Biochemist: How does an antibody grip a surface where acidic and basic side chains mingle with small hydrophobic patches and exposed backbone? That is the problem posed by this TfoX-like protein from Gammaproteobacteria.

The target: MTDHRLIDLPNIGAYSAHELERVDIVTAHDLRQLGAVQAFHRVWFHAERKPTENLLWALAGALDGRHWKSYDYHEKQALLNALEAHRKAQTLHDELQA

The starting Fv: VH: EVQLVESGGGLVQPGKSLKLSCEASGFTFSDSSMHWVRQAPGRGLESVAYIFGLSGTSKYADAVKGRFTVSRDNAKNLLFLQMNILKSEDTAMYYCARLSIFHAYWGQGTMVTVSS VL: DIQMTQSPSSLPASLGDRVTINCQASQDISRFLNWYQQKPGKAPKLLIYYADRLADGVPSRFSGSGSGRDSSFTISSLESEDIGSYYCQQLSSGLKTFGPGTKLEIK

Structural biologist: Every structure and binding verdict here is computed, and none is measured. Numbering runs sequentially along each chain. Antibody residues carry HC or LC, for heavy or light chain, and unmarked residues are the target's.

Biochemist: In CDR-H2, HC Phe52 packs against Tyr71, Glu75 and Leu79, and HC Leu54 against Ala78 and Leu79. In CDR-H3, HC Ile101 meets Pro10 and Gly65. Predicted gain, loss or no change from HC p.Phe52Ile, p.Leu54Tyr and p.Ile101Leu together?

Structural biologist: A large loss. No reliable binding arrangement emerges, so contacts cannot explain it. The start remains our working design.

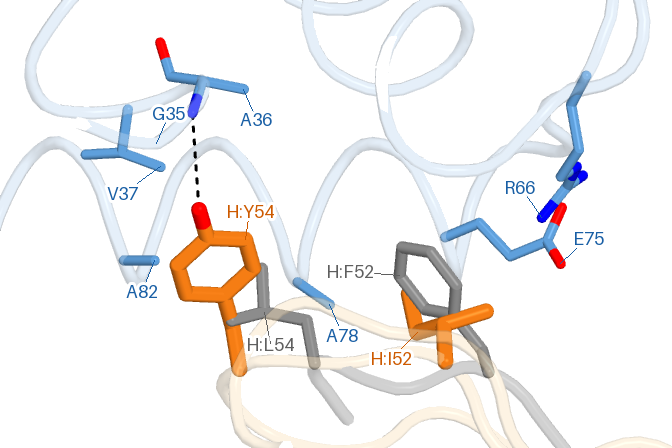
HC p.Phe52Ile and p.Leu54Tyr near Val37, Glu75 and Ala78, with old side chains gray, new ones orange and target residues blue. Dashes in these pictures mark polar contacts in a single prediction; only those that persist from model to model count as bonds in the text.

Biochemist: HC Leu54 rests on Ala78 and Leu79, HC Ser55 grazes Ala78, and HC Lys59 pairs with Asp72. Do HC p.Leu54Ile, p.Ser55Tyr and p.Lys59Asp give better predicted affinity?

Structural biologist: No, poorer. HC Tyr55 covers Val37, Ala78, Leu79 and Ala82, but the other new residues lose steady contact. Replacing a salt bridge with an acid near Asp72 plausibly contributes.

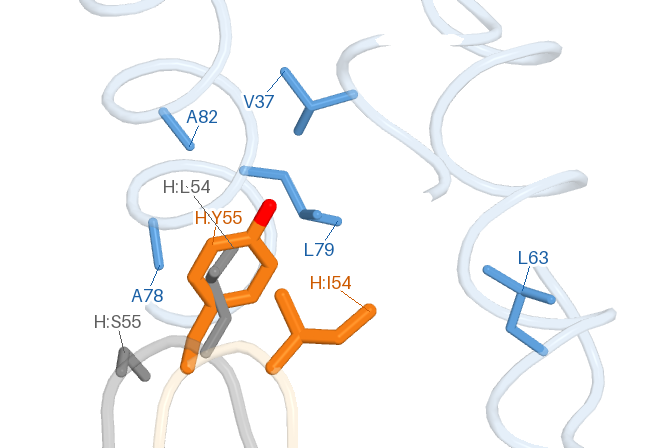
HC p.Ser55Tyr and p.Leu54Ile near Val37, Ala78, Leu79 and Ala82.

Biochemist: Take HC Ser55 alone, just brushing Ala78. How does HC p.Ser55Met affect computed binding strength?

Structural biologist: It is essentially unaffected. Methionine packs against Ala78, apparently too little to matter, while LC Asp56 loses its hydrogen bond to Thr2. The serine stays.

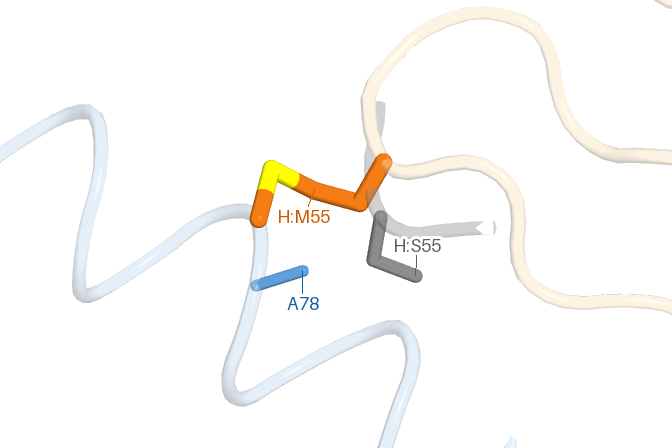
HC p.Ser55Met beside Ala78.

Biochemist: LC Arg53 in CDR-L2 hydrogen-bonds to the Asp8 backbone, and LC Ser93 in CDR-L3 skims Arg66 and Ser70. Predicted gain, loss or no change from LC p.Arg53Lys with p.Ser93Tyr?

Structural biologist: Loss. The tyrosine leans on Ser70, but the lysine hardly reaches Asp8. Keeping the charge may not replace arginine's reach and hydrogen-bonding geometry.

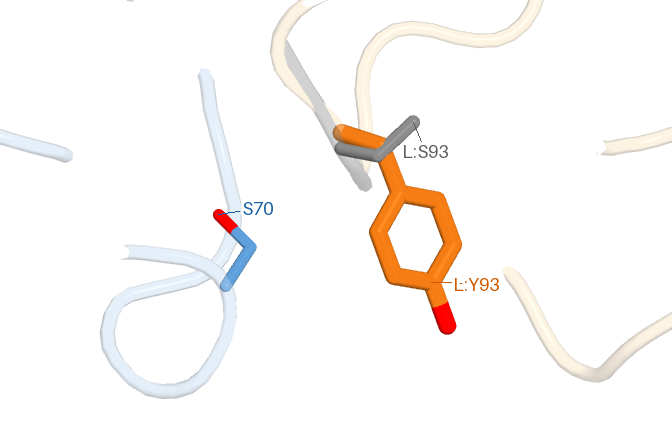
LC p.Ser93Tyr beside Ser70.

Biochemist: HC Thr57 in CDR-H2 lies against Glu75. Does HC p.Thr57Tyr improve modelled affinity?

Structural biologist: Yes, and this candidate becomes the working design. The tyrosine spans Asp72, His74 and Glu75 and hydrogen-bonds to Asp72, while HC Tyr50 switches its hydrogen bonding from Asp64 and Arg66 to Glu75. The broad ring probably covers surface that threonine cannot reach.

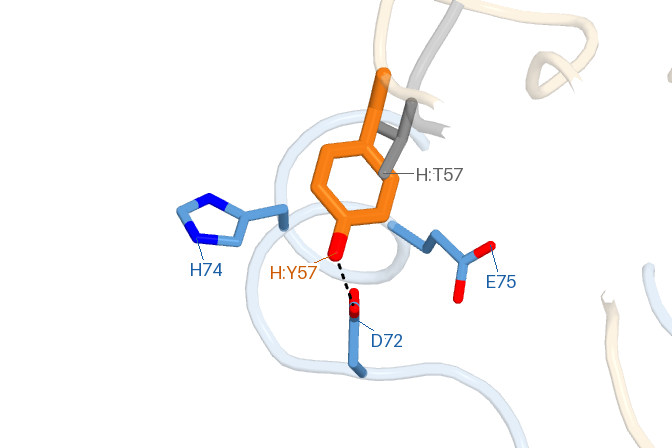
HC p.Thr57Tyr with Asp72, His74 and Glu75.

Biochemist: HC Phe52 now contacts Tyr71, Glu75, Ala78 and Leu79. HC Leu99 grazes Asp64, and LC Phe32 in CDR-L1 covers Pro10, Gly65, Arg66 and His67. What happens to predicted binding strength with HC p.Phe52Gln, HC p.Leu99Gln and LC p.Phe32Asn?

Structural biologist: It decreases. HC Gln99 and LC Asn32 hydrogen-bond to the backbones of Asp64 and His67 respectively, but HC Gln52 keeps only Glu75. The antibody shifts, and the HC Lys59 salt bridge breaks. The amides seem poor compensation for the lost nonpolar packing.

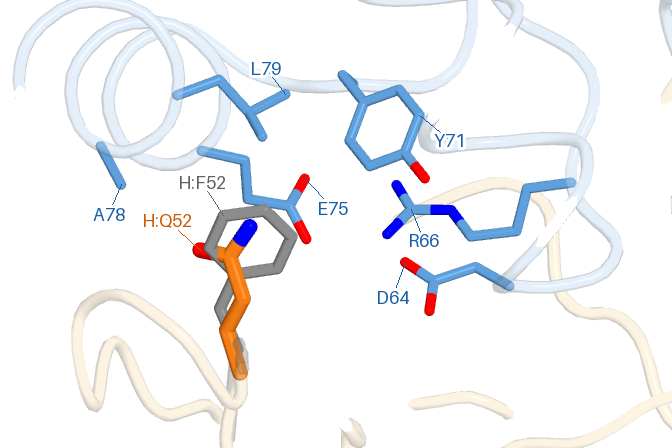
HC p.Phe52Gln near Tyr71, Glu75, Ala78 and Leu79.

Biochemist: HC Ser55 sits at the fringe of Ala78, and HC His103 in CDR-H3 packs against Met1. Predicted gain, loss or no change from HC p.Ser55Lys with p.His103Gln?

Structural biologist: A large loss. Yet the lysine still grazes Ala78 and the glutamine still meets Met1, so the contacts leave it unexplained.

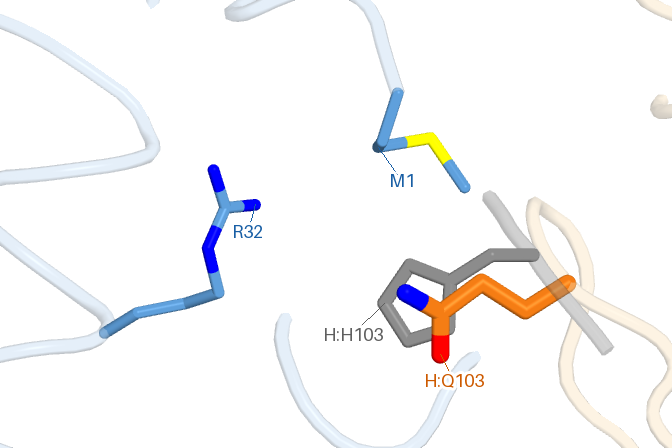
HC p.His103Gln with Met1 and Arg32.

Biochemist: HC Tyr57 spans Asp72, His74 and Glu75, and HC His103 touches Met1. Do HC p.Tyr57Lys and p.His103Tyr improve expected affinity?

Structural biologist: No, it is far poorer, and no dependable complex is predicted. Lysine might look suited to those acids, but it sacrifices the ring. Either swap could be responsible.

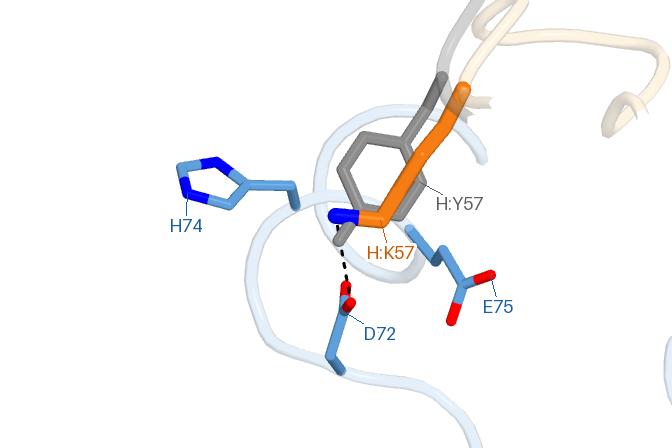
HC p.Tyr57Lys near Asp72, His74 and Glu75.

Biochemist: LC Gly94 in CDR-L3 has only glancing contact with Arg66 and Ser70. What is the impact of LC p.Gly94Arg on modelled binding strength?

Structural biologist: It decreases. The arginine forms salt bridges with Asp72 and Glu75 but approaches the like-charged Arg66. HC Lys59 loses Asp72, and LC Ser92 loses its hydrogen bonds to His67 and Ser70. A large side chain here probably disrupts more than it adds.

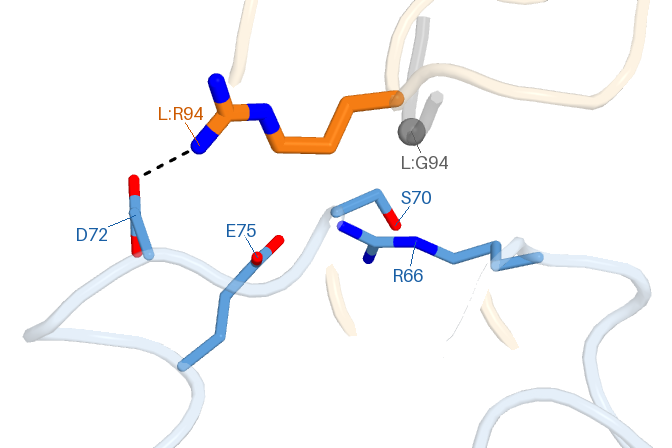
LC p.Gly94Arg among Arg66, Ser70, Asp72 and Glu75.

Biochemist: HC Ser100 in CDR-H3 brushes Leu63, Asp64 and Gly65. Predicted gain, loss or no change from HC p.Ser100Glu?

Structural biologist: Gain, and we carry it forward. Glutamate forms a salt bridge with Arg32. Recruiting that partner through a lightly engaged position apparently outweighs HC Arg98 coming near Arg32 and HC Ile101 leaving Gly65.

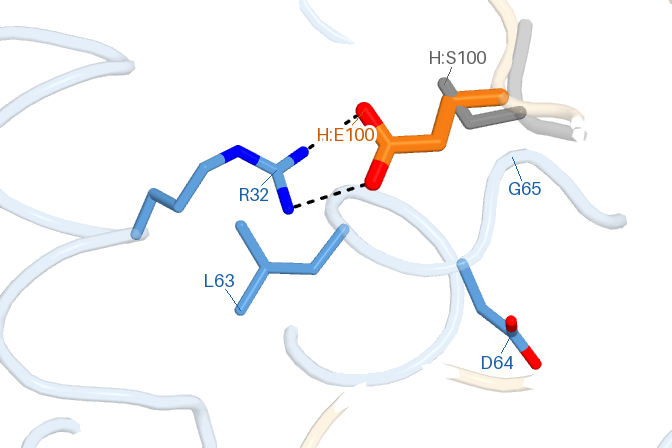
HC p.Ser100Glu with Arg32, Leu63, Asp64 and Gly65.

Biochemist: HC Tyr50 hydrogen-bonds to Glu75, HC Phe52 packs from Tyr71 to Leu79, and the LC Ser92 backbone bonds to His67 and Ser70. Do HC p.Tyr50Asn, HC p.Phe52His and LC p.Ser92Tyr give better predicted affinity?

Structural biologist: No, about equal, so none is kept. HC Asn50 disengages, HC His52 hydrogen-bonds to Asp64, and LC Tyr92 adds packing while preserving the backbone bonds. Gains and losses may cancel.

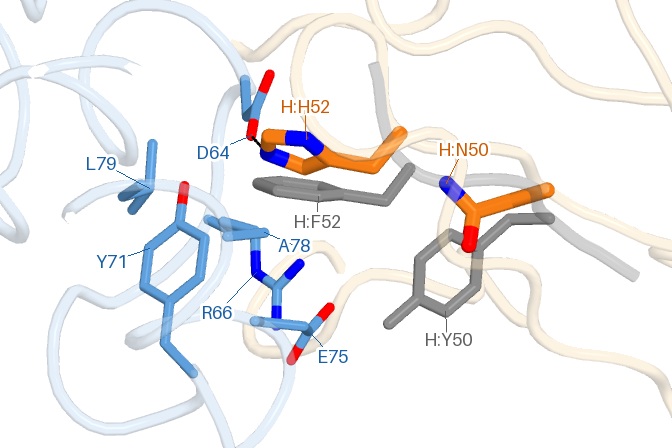
HC p.Phe52His and p.Tyr50Asn near Asp64, Tyr71 and Glu75.

Biochemist: HC Phe102 in CDR-H3 lies on His4, Leu9 and Pro10, and LC Phe32 on Pro10 and Gly65 through His67. How do HC p.Phe102Tyr and LC p.Phe32Tyr affect computed binding strength?

Structural biologist: It decreases. HC Tyr102 hydrogen-bonds to Arg32 but leaves Pro10, and LC Tyr32 bonds to Asn11 but leaves Gly65. Hydroxyls must shed water to bind, and these may also pull the rings out of place.

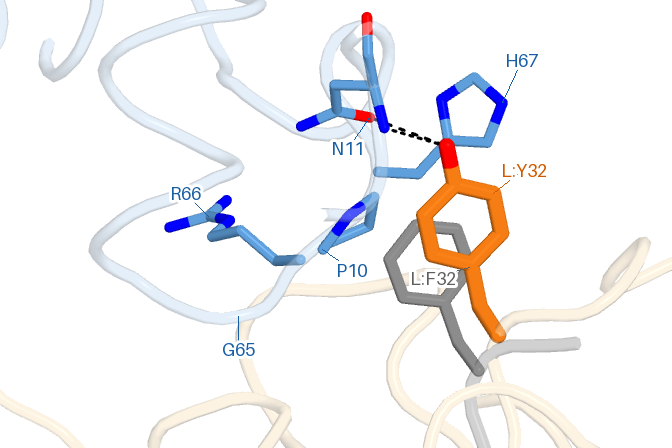
LC p.Phe32Tyr with Pro10, Asn11, Gly65, Arg66 and His67.

Biochemist: HC Leu54 contacts Ala78 and Leu79, while LC Gly94 skims Arg66 and Ser70. Predicted gain, loss or no change from HC p.Leu54Phe with LC p.Gly94Tyr?

Structural biologist: Loss. The phenylalanine extends to Val37 and Ala82, but the tyrosine makes little contact, and LC Ser92 loses its backbone bond to His67. That also happens with LC Arg94, so I suspect the glycine's replacement.

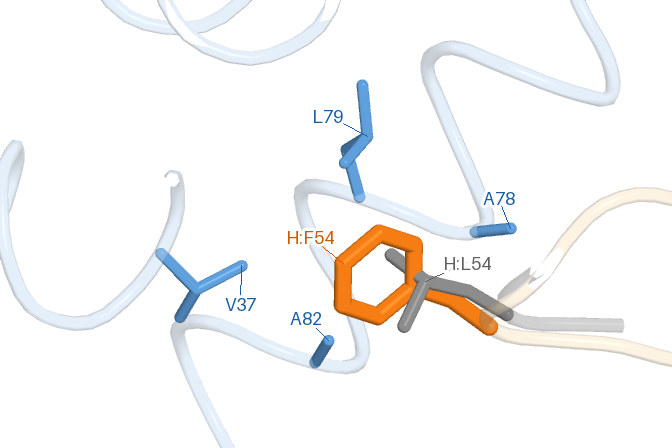
HC p.Leu54Phe with Val37, Ala78, Leu79 and Ala82.

Biochemist: HC Phe52 and HC Leu54 share Ala78 and Leu79, and LC Leu91 in CDR-L3 grazes Gly65 through His67. Do HC p.Phe52Leu, HC p.Leu54Phe and LC p.Leu91Ser improve modelled affinity?

Structural biologist: Yes, and they enter the working design. HC Leu52 packs on Glu75, and HC Phe54 on Val37 and Ala82. LC Ser91 hydrogen-bonds to the Gly65 backbone, and HC Ile101 gains a backbone bond with Leu63, though HC Tyr57 releases Asp72. A closer fit along the target's backbone may help, but no single swap earns the credit.

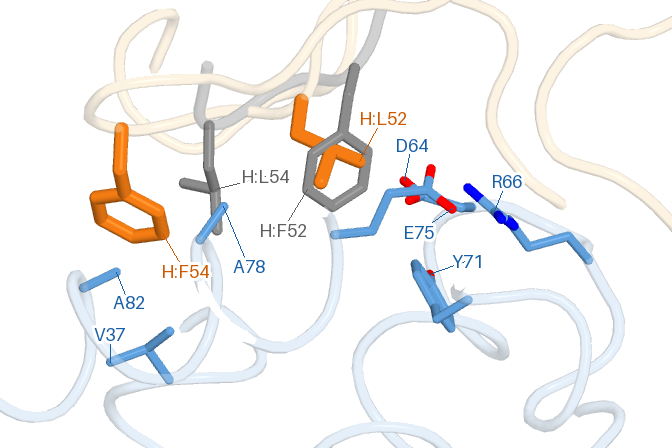
HC p.Phe52Leu and p.Leu54Phe near Val37, Glu75, Ala78 and Ala82.

Biochemist: HC Ile101 now packs against Pro10, Leu63 and Gly65, and the LC Ser92 backbone holds His67 and Ser70. What do HC p.Ile101Tyr and LC p.Ser92Asn do to predicted binding strength?

Structural biologist: It increases, and both are kept. The tyrosine covers Leu9, Pro10 and Gly65, retaining the Leu63 backbone bond, and the asparagine bonds to the His67 backbone. HC Arg98 now pairs with Asp64, and HC Thr28 bonds to the Gln33 backbone. Broader packing and better charge pairing could both contribute.

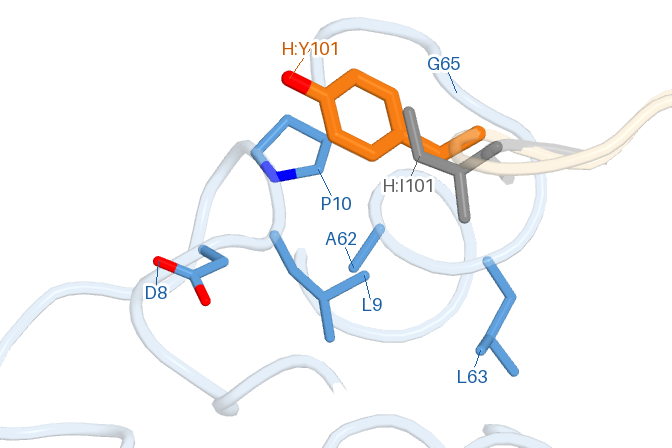
HC p.Ile101Tyr near Leu9, Pro10, Leu63 and Gly65.

Biochemist: LC Asp56 in CDR-L2 packs against Thr2 and hydrogen-bonds to it. Predicted gain, loss or no change from LC p.Asp56Gly?

Structural biologist: No real change, although glycine makes no lasting contact. Bonds to the probably mobile N-terminus seem worth little. The aspartate stays.

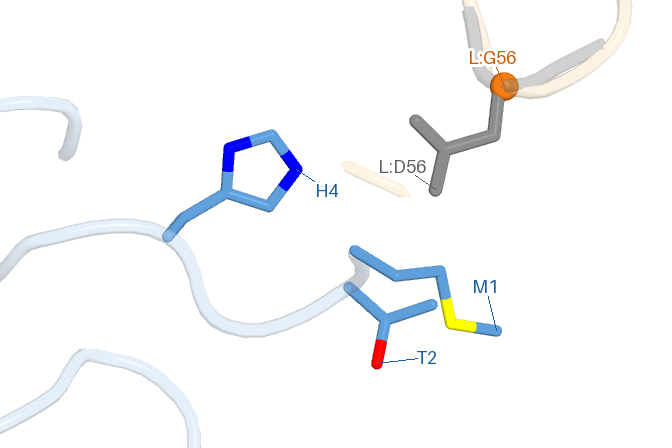
LC p.Asp56Gly near Met1, Thr2 and His4.

Biochemist: HC Tyr50 hydrogen-bonds to Glu75, and HC Tyr57 lies on His74 and Glu75. Do HC p.Tyr50Leu and p.Tyr57Phe give better computed affinity?

Structural biologist: No, about equal, and neither is adopted. The leucine scarcely touches Glu75, but HC Lys59 gains a salt bridge there. Phenylalanine preserves the packing, suggesting that the ring at HC 57 matters more than its hydroxyl.

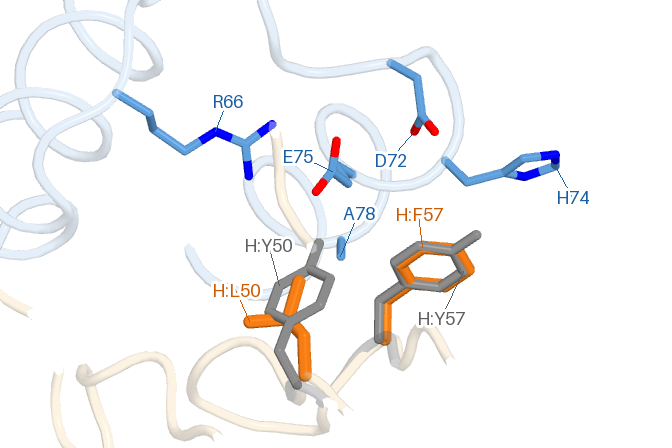
HC p.Tyr57Phe and p.Tyr50Leu near Asp72, His74 and Glu75.

Biochemist: Which design comes out best overall?

Structural biologist: The one carrying HC p.Phe52Leu, p.Leu54Phe, p.Thr57Tyr, p.Ser100Glu and p.Ile101Tyr with LC p.Leu91Ser and p.Ser92Asn. It is predicted to bind far better than the start, with a confidently modelled interface.

Its sequence: VH: EVQLVESGGGLVQPGKSLKLSCEASGFTFSDSSMHWVRQAPGRGLESVAYILGFSGYSKYADAVKGRFTVSRDNAKNLLFLQMNILKSEDTAMYYCARLEYFHAYWGQGTMVTVSS VL: DIQMTQSPSSLPASLGDRVTINCQASQDISRFLNWYQQKPGKAPKLLIYYADRLADGVPSRFSGSGSGRDSSFTISSLESEDIGSYYCQQSNSGLKTFGPGTKLEIK

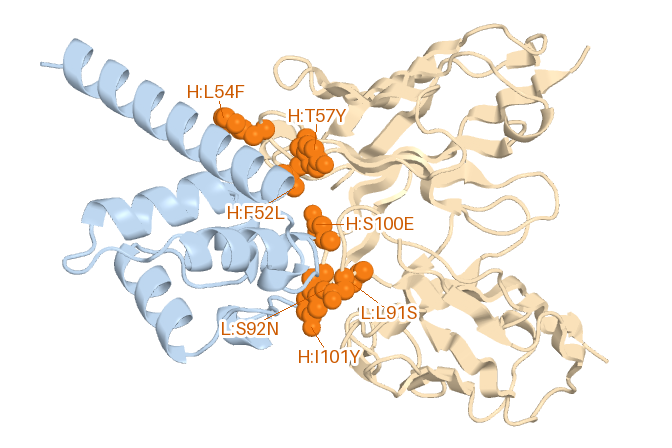
The whole final complex, with the target pale blue, the antibody pale orange and side chains differing from the start as orange spheres.

Biochemist: So what does this target want from a binder?

Structural biologist: The predictions favor an aromatic ring at HC 57 over His74 and Glu75, and an acid at HC 100 facing Arg32. Those have the clearest support, since each helps alone.

With less certainty, they favor HC Tyr101, HC Phe102 and LC Phe32 around Leu9 and Pro10, nonpolar HC Leu52 and HC Phe54 along the helix from Glu75 to Ala82, and small polar residues at LC 91 and 92 for the Gly65 and His67 backbones. HC Lys59 and HC Arg98 supply positive partners for Asp72 and Asp64, while HC Tyr50 and LC Asp56 look replaceable.

They argue against bulk at LC Gly94, charge reversal at HC Lys59, and making HC Phe102 and LC Phe32 more polar. Replacing HC His103 also looks risky, though it never changes alone. A new salt bridge or hydrogen bond seems to pay only when it costs little of the surrounding fit.